Designing a Nanobody Against a DUF4177 Domain Protein

A tryptophan offers its broad ring from a helix of our target, a DUF4177 domain-containing protein from Prevotellaceae. Phenylalanines and a leucine lie beside it, charged residues border the patch, and a glycine-rich loop sits nearby. What should a nanobody bring to such a surface? Every structure and binding effect we discuss is a computed prediction, not a laboratory measurement.

Target sequence: MWGIYYKVNGKGQYKNYMDGTYTEMKKASDELIARATAKGFKMIRRAQGTGGVNLTYSDGKTRVEIVYVENERDREWLAFFDKCQAEREAKAA

Starting nanobody: QVQLVESGGGLVQPGGSLRLSCAASGFTISTAFMGWYRQAPGKQRELVARFLIGVSADYADSVKGRFTISGDNAKNTVYLQMNSLKPEDTAVYYCNARLLIGGSYFDYYEYWGQGTQVTVSS

Co-folded model of the target and the binder:
């Protein structure tokens, strides 16, 4: 099962855009990217690591990180990572 | 060179306690996501506990209230305090580290220790 997650300007937690099959994920990704491109966003970074693929799009003012994960373990790690980020930000404030 | 070395496993009666240690070298434990996994014969390796020291921890439902993950930054060592042990806790316990390479969650190196055997037997 695939998931697409996103985060705007590196703030807050990753939000789930969709969960589904590879085909459903591909369709949703193409639609998401088409909308971003129509609004003037361009890819400024692509990273591929053990946990999945991470794309960053920007229009010069706003950055959107888009994350693609296949396995349930890395999806659970994403949630834990977000929890830790929120707690660090709360303590630094 | 990253290295994780577990110790503290052994044979214990049900209801007993053990403390596992994971001595880390080659990185600072406060900069990594540290965890404990276990693998019983014929089963897949499963998460037991994980944390970012000083920030937050997660536990498997089966160990909540009985196990505690902690760390000592001065000794660069992670611990798993295991209380109220049950025969179902019998497994090889592995230390795990995830070191982020950049700002991205998905750019990381993952390291495993050699494992330490915990046996809970009446």
């Amino acid at each position: 099962m695939w998931g697409i997650y996103y985060k705007v300007n590196g703030k807050g937690q990753y939000k789930n855009y969709m969960d589904g099959t590879y085909t459903e994920m591909k369709k949703a990704s193409d639609e998401l990217i088409a909308r971003a491109t129509a609004k003037g966003f361009k890819m400024i970074r692509r990273a591929q690591g053990t946990g999945g693929v991470n794309l960053t799009y920007s229009d010069g003012k706003t950055r959107v990180e888009i994350v693609y994960v296949e396995n349930e373990r890395d999806r659970e790690w994403l949630a834990f990572f977000d929890k830790c980020q929120a707690e660090r930000e709360a303590k630094a404030a | 060179q990253v290295q994780l070395v577990e110790s503290g496993g052994g044979l214990v009666q049900p209801g007993g306690s053990l403390r596992l240690s994971c001595a880390a070298s080659g990185f600072t434990i406060s900069t990594a996501f540290m965890g404990w996994y276990r693998q019983a014969p014929g089963k897949q390796r499963e998460l037991v506990a994980r944390f970012l020291i000083g920030v937050s921890a997660d536990y498997a439902d089966s160990v909540k209230g009985r196990f505690t993950i902690s760390g000592d930054n001065a000794k660069n060592t992670v611990y798993l305090q295991m209380n109220s042990l049950k025969p179902e806790d019998t497994a090889v316990y592995y230390c795990n580290a995830r070191l982020l390479i950049g700002g991205s969650y998905f750019d990381y190196y993952e390291y495993w220790g050699q494992g330490t055997q915990v046996t809970v037997s009446s």

Numbering runs sequentially along each chain, not by an antibody scheme, and mutations are always in the binder. The tryptophan is target W77. At the start, it meets binder F33 from the CDR1 loop, Y37 from the framework, R50 from CDR2, and R98 and Y105 from CDR3. This design is our first lead, and each candidate is built on the current lead and compared with it.

How would R to D at position 50, F to W at position 51 and G to F at position 54 change the interaction with the target?

Result: They are predicted to weaken it greatly, so the lead stays. In its CDR2, R50 lies against target W77 and F80, F51 grazes F80, and the G54 backbone hydrogen-bonds to target K91. The candidate has no reliable pose to inspect, though aspartate's charge plausibly sits badly against aromatic rings.

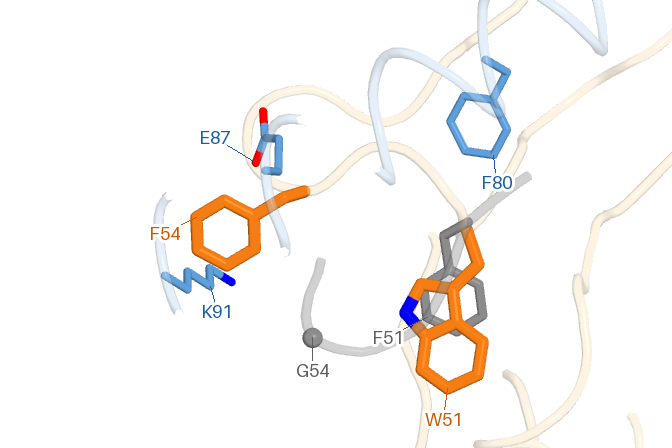
G to F at position 54 and F to W at position 51 are overlaid on the lead's pose, with old side chains gray, new ones orange, and target F80, E87 and K91 blue. Only one of the repeated predictions is pictured each time, with dashes for its possible hydrogen bonds; a bond that most other predictions lack is treated as absent in the text.

In what direction, if any, would R to F at position 50 and S to L at position 104 move binding?

Result: Upward, by prediction, and this becomes the current lead. F50 keeps target W77 and F80 and adds E76, which framework L47 now also reaches. In CDR3, position 104 trades a hydrogen bond to target N54 for a glancing touch on R45, and binder D107 loses its salt bridge to that arginine. A neutral ring probably suits the aromatic patch, but neither mutation is tested alone.

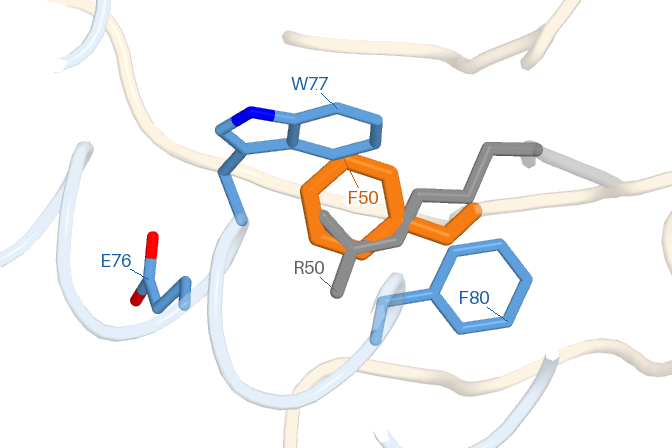
R to F at position 50 is shown with target E76, W77 and F80.

Do V to F at position 55, D to S at position 58 and Y to N at position 105 affect binding?

Result: They seem to: predicted binding improves, and all three carry forward. F55 adds target E87 to its contacts with C84 and R88. S58 stays against target F80 but gives up the salt bridge to K83. N105 lets go of target V67, retains L78 and F81, and hydrogen-bonds to Y14 and N54. Wider packing and new polar bonds may together outweigh the losses.

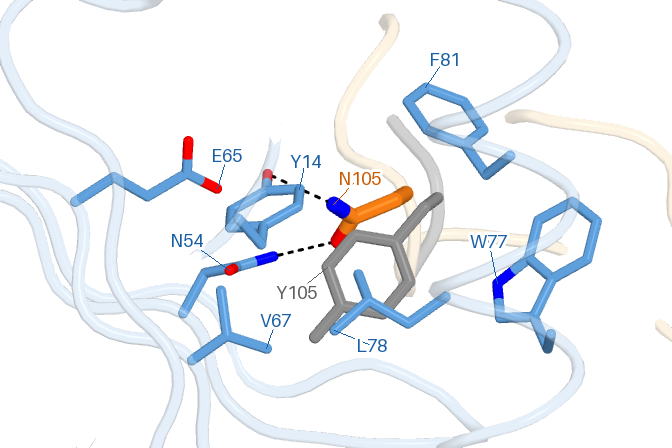
Y to N at position 105 is shown with target Y14, N54, W77, L78 and F81.

How would you rate F to L at position 55 with G to L at position 103?

Result: Very harmful to predicted binding, most likely, so neither is kept. The lead's F55 covers target C84, E87 and R88, while G103 only brushes target F81. Leucine may cover less of the helix or restrict CDR3, but no dependable pose emerges to tell us.

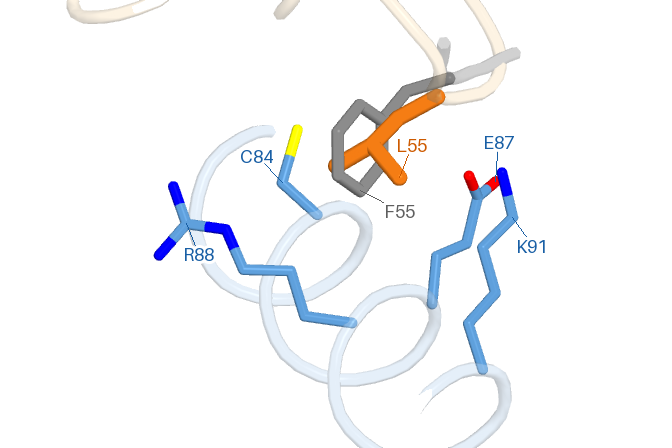
F to L at position 55 is shown with target C84, E87, R88 and K91.

Would a candidate with F to S at position 33, F to L at position 51 and Y to F at position 108 be preferred over the current lead?

Result: No, the lead is predicted to bind far better. Its F33 nestles among target W77, F80, F81 and C84, its Y108 spans target T50 and W77, and its F51 makes little contact. The candidate cannot be placed with confidence. A small, polar serine probably leaves the aromatic patch poorly covered.

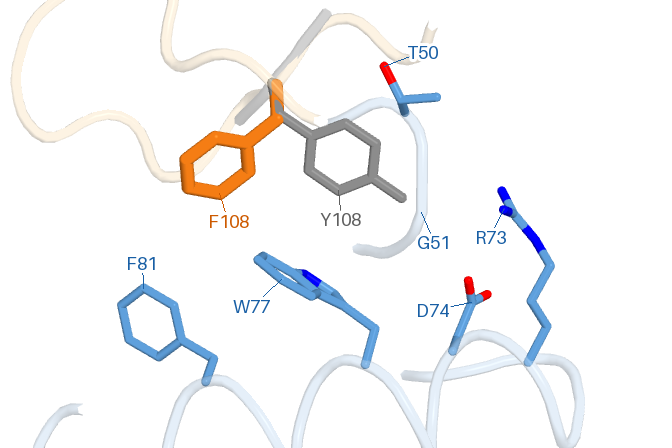
Y to F at position 108 is overlaid on the lead's pose near target T50, G51 and W77.

So if we introduce G to K at position 54, R to L at position 98 and F to Y at position 106, does binding go down?

Result: Yes, predicted binding drops sharply, and the lead stands. There, G54 bonds to target K91, and R98 rests on target W77, close to the like charge of R73. Binder F106 fits between the target's glycine-rich loop and V67, V69 and L78. An added hydroxyl might be unwelcome in those oily surroundings, though the new pose is uncertain.

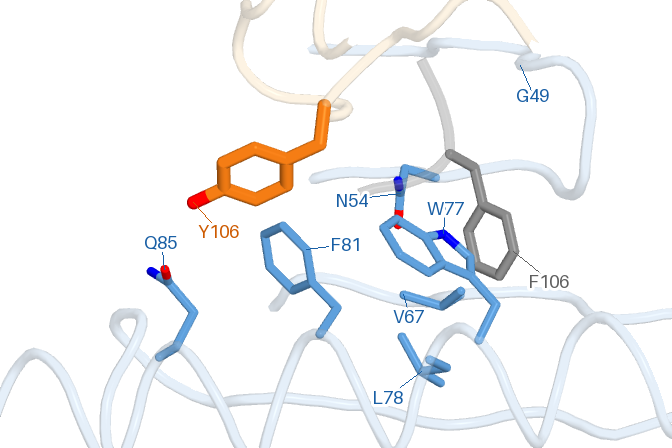
F to Y at position 106 is overlaid on the lead's pose near target V67, W77 and L78.

How would F to D at position 50, F to R at position 51 and S to A at position 56 change the interaction?

Result: They would weaken it severely in the model, and we discard them. No trustworthy pose results. Aspartate replaces a ring lying on target W77 and F80, arginine adds charge at a position that hardly meets the target, and alanine lacks the hydroxyl that S56 offers target E87. Any of these could contribute.

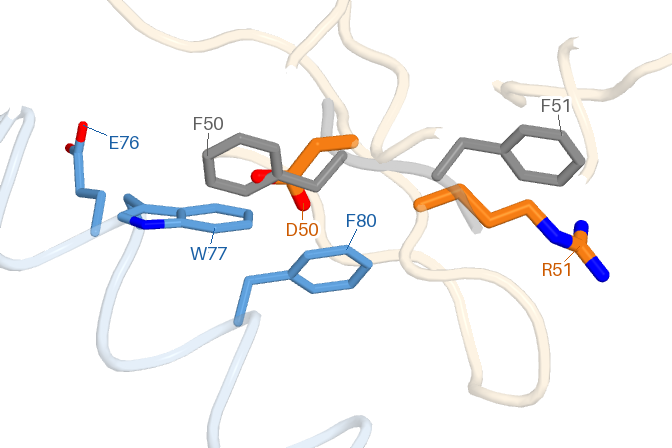
F to D at position 50 and F to R at position 51 are overlaid on the lead's pose near target E76, W77 and F80.

Which way, if any, would G to W at position 54, F to H at position 106 and E to W at position 110 move binding?

Result: Steeply downward, as computed, leaving the lead unchanged. The mutations put bulk where the binder's backbone meets target K91, make the ring beside target V67 and L78 more polar, and remove the acid that pairs with target R73. Without a settled pose, we cannot say which matters most.

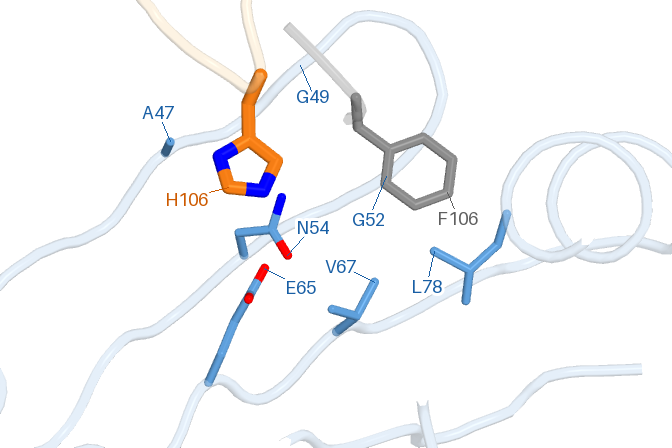
F to H at position 106 is overlaid on the lead's pose near target G52, V67 and L78.

Do R to I at position 98, L to F at position 104 and Y to H at position 108 affect binding?

Result: They appear to: modelled binding weakens greatly, and none is retained. In the lead, R98 and Y108 both lean on target W77, and L104 lies against target R45. Shorter side chains around the tryptophan may cover it less well, although the candidate's placement is unresolved.

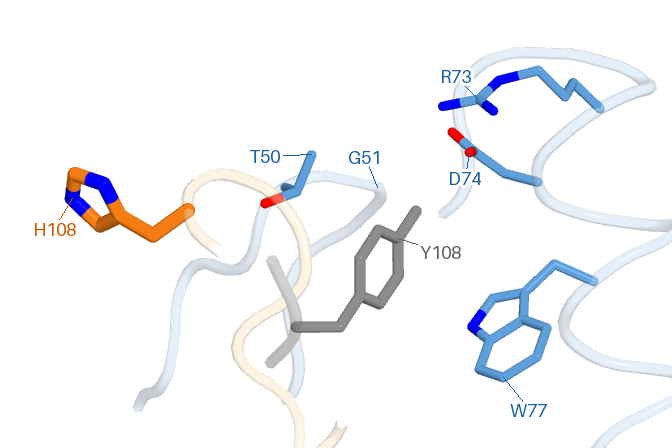
Y to H at position 108 is overlaid on the lead's pose near target T50, G51 and W77.

How should we rate L to I at position 100 with L to V at position 104?

Result: Strongly harmful, the prediction says, so we keep the lead. I100 holds target W77 but loses F81, and V104 scarcely reaches target R45. Binder F33 also loses target C84, and N105 its backbone hydrogen bond to target W77. Both new side chains branch nearer the backbone, suggesting that shape and reach matter even among hydrophobic residues.

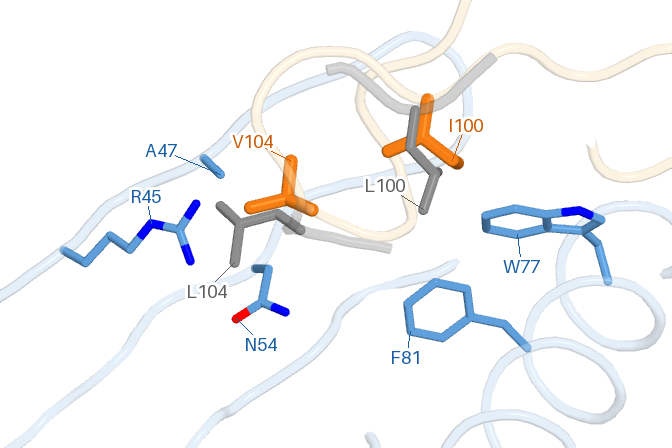
L to I at position 100 and L to V at position 104 are shown with target R45, W77 and F81.

Would F to L at position 51, G to W at position 103 and Y to V at position 108 be preferred over the current lead?

Result: No, the lead is expected to bind better and remains in place. L51 still only skims target F80, while W103 gains packing on target F81, C84, Q85 and R88. V108 keeps target W77 and a backbone bond to T50, but no longer packs against T50. Binder D107 regains its salt bridge, while L100 loses target W77 and F106 loses target D74. These mixed changes do not clearly explain the decline.

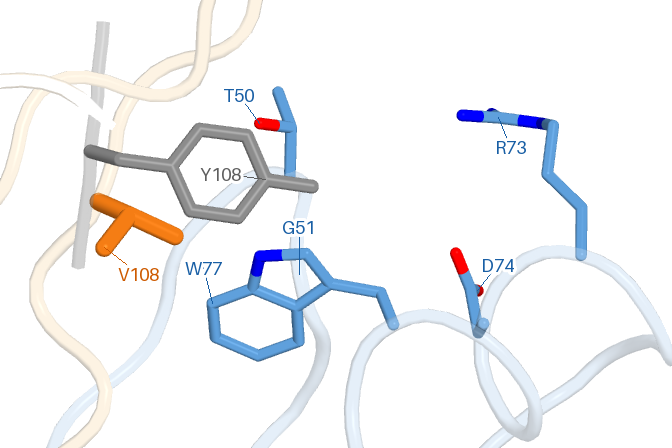
Y to V at position 108 is shown with target T50, G51 and W77.

If we introduce F to I at position 33 and F to I at position 106, does binding go down?

Result: Yes, it falls a long way in the prediction, and both are dropped. The lead's rings each touch target W77, with F33 reaching along the helix and F106 toward the loop. Isoleucine may not reproduce that packing, but we have no firm pose to check.

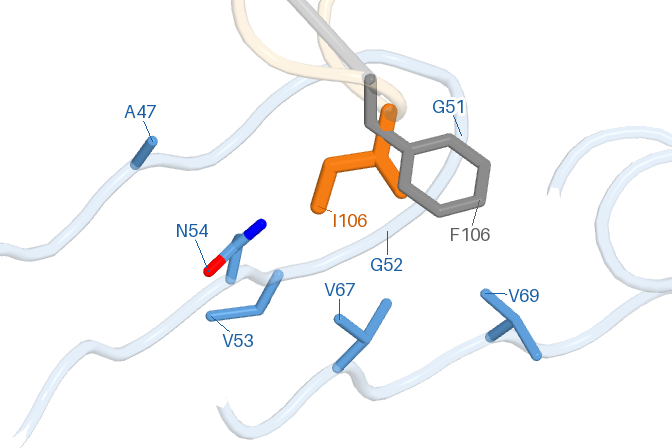
F to I at position 106 is shown with target G51, G52, V67 and V69.

How would R to L at position 98, L to V at position 100 and F to A at position 106 change the interaction?

Result: They are predicted to weaken it greatly, so the lead holds. All three original side chains touch target W77, and all three shrink. Trimming them together may remove too much support from CDR3, and the model finds no convincing pose.

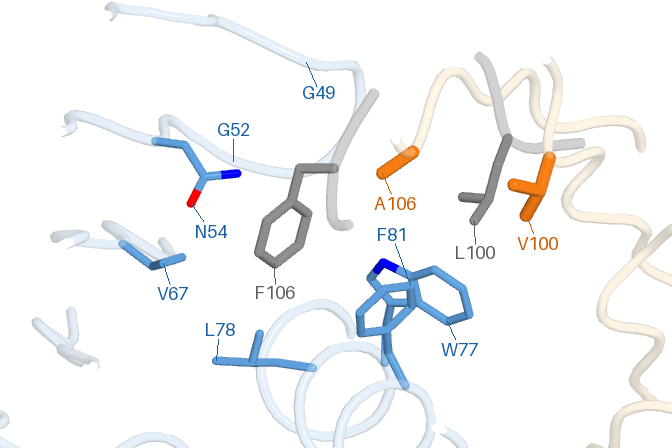
F to A at position 106 and L to V at position 100 are overlaid on the lead's pose near target V67, W77, L78 and F81.

In what direction, if any, would F to L at position 33, L to I at position 52 and N to F at position 105 move binding?

Result: Far downward, by prediction, and nothing carries forward. The lead's F33 and L52 share target F80 and C84, and phenylalanine cannot make N105's side-chain hydrogen bonds to target Y14 and N54. Both packing and polar pairing may suffer, though the new arrangement is unclear.

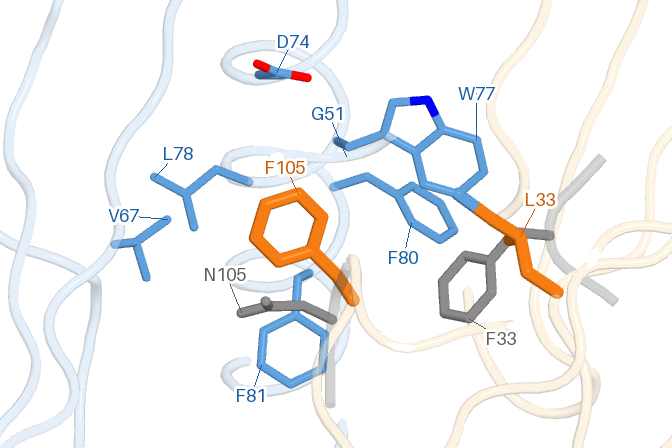
N to F at position 105 and F to L at position 33 are shown with target W77, L78, F80 and F81.

Do F to I at position 50, L to S at position 104 and F to A at position 106 affect binding?

Result: They seem to: computed binding improves, making this the current lead. I50 touches only target F80, and S104 returns to target N54. A106 gives up the ring's contacts with target V67, V69 and the helix, settles against A47, Q48 and V53, and forms backbone-to-backbone hydrogen bonds with G49, T50 and G51. Binder Y108 gains target G51, while F33 and L52 lose some helix packing. Alanine may let the backbones approach more closely. Yet it fares badly alongside mutations at 98 and 100, so its value appears to depend on its company.

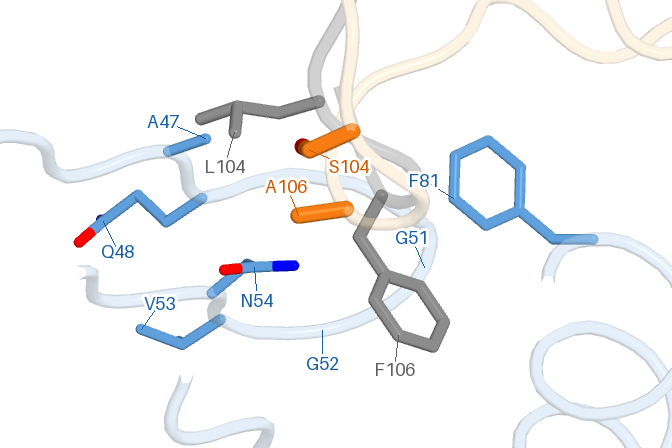
F to A at position 106 and L to S at position 104 are shown with target A47, Q48, G51, V53 and N54.

How would you rate I to V at position 50, Y to V at position 108 and E to D at position 110?

Result: Most likely very harmful to modelled binding, and the lead stays. Each side chain shortens, so position 50 may fall short of target F80, position 108 of target T50 and G51, and position 110 of target R73. No reliable pose is available to confirm this.

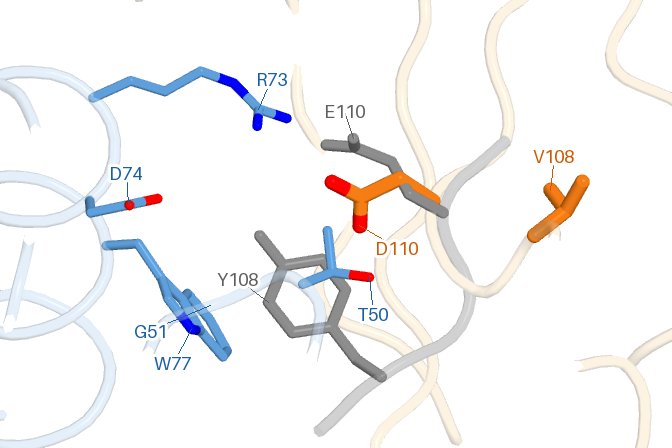
Y to V at position 108 and E to D at position 110 are overlaid on the lead's pose near target T50, G51, R73 and W77.

The best design overall is therefore the current lead, predicted to bind far better than the start and modelled with a confident interface. Its net mutations are R to I at position 50, V to F at position 55, D to S at position 58, Y to N at position 105 and F to A at position 106.

Final nanobody: QVQLVESGGGLVQPGGSLRLSCAASGFTISTAFMGWYRQAPGKQRELVAIFLIGFSASYADSVKGRFTISGDNAKNTVYLQMNSLKPEDTAVYYCNARLLIGGSNADYYEYWGQGTQVTVSS

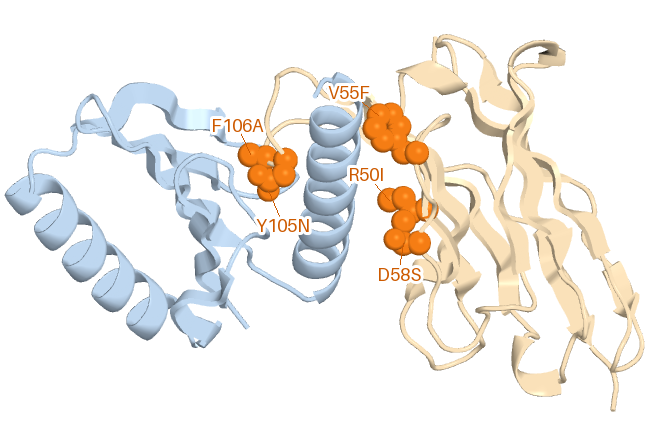
The final complex shows the target in pale blue and the binder in pale orange, with side chains that differ from the start as orange spheres.

What, then, does this target want? Mutations always come in groups here, so lessons about single positions are inferences. The predictions favor surrounding target W77, F80 and F81 with aromatic rings at binder positions 33 and 108, leucine at 100, arginine's long chain at 98, and isoleucine or phenylalanine at 50. Farther along the helix, they favor phenylalanine at 55, with G54 and S56 hydrogen-bonding to target K91, K83 and E87. They also favor asparagine at 105 for target N54, glutamate at 110 for target R73, and, with I50 and S104 present and R98 and L100 intact, alanine at 106 pairing its backbone with the target's loop.

The predictions argue against aspartate at 50, large residues at 54, replacing F51, and trimming the side chains at 33, 98, 100 or 108 that surround the target's tryptophan.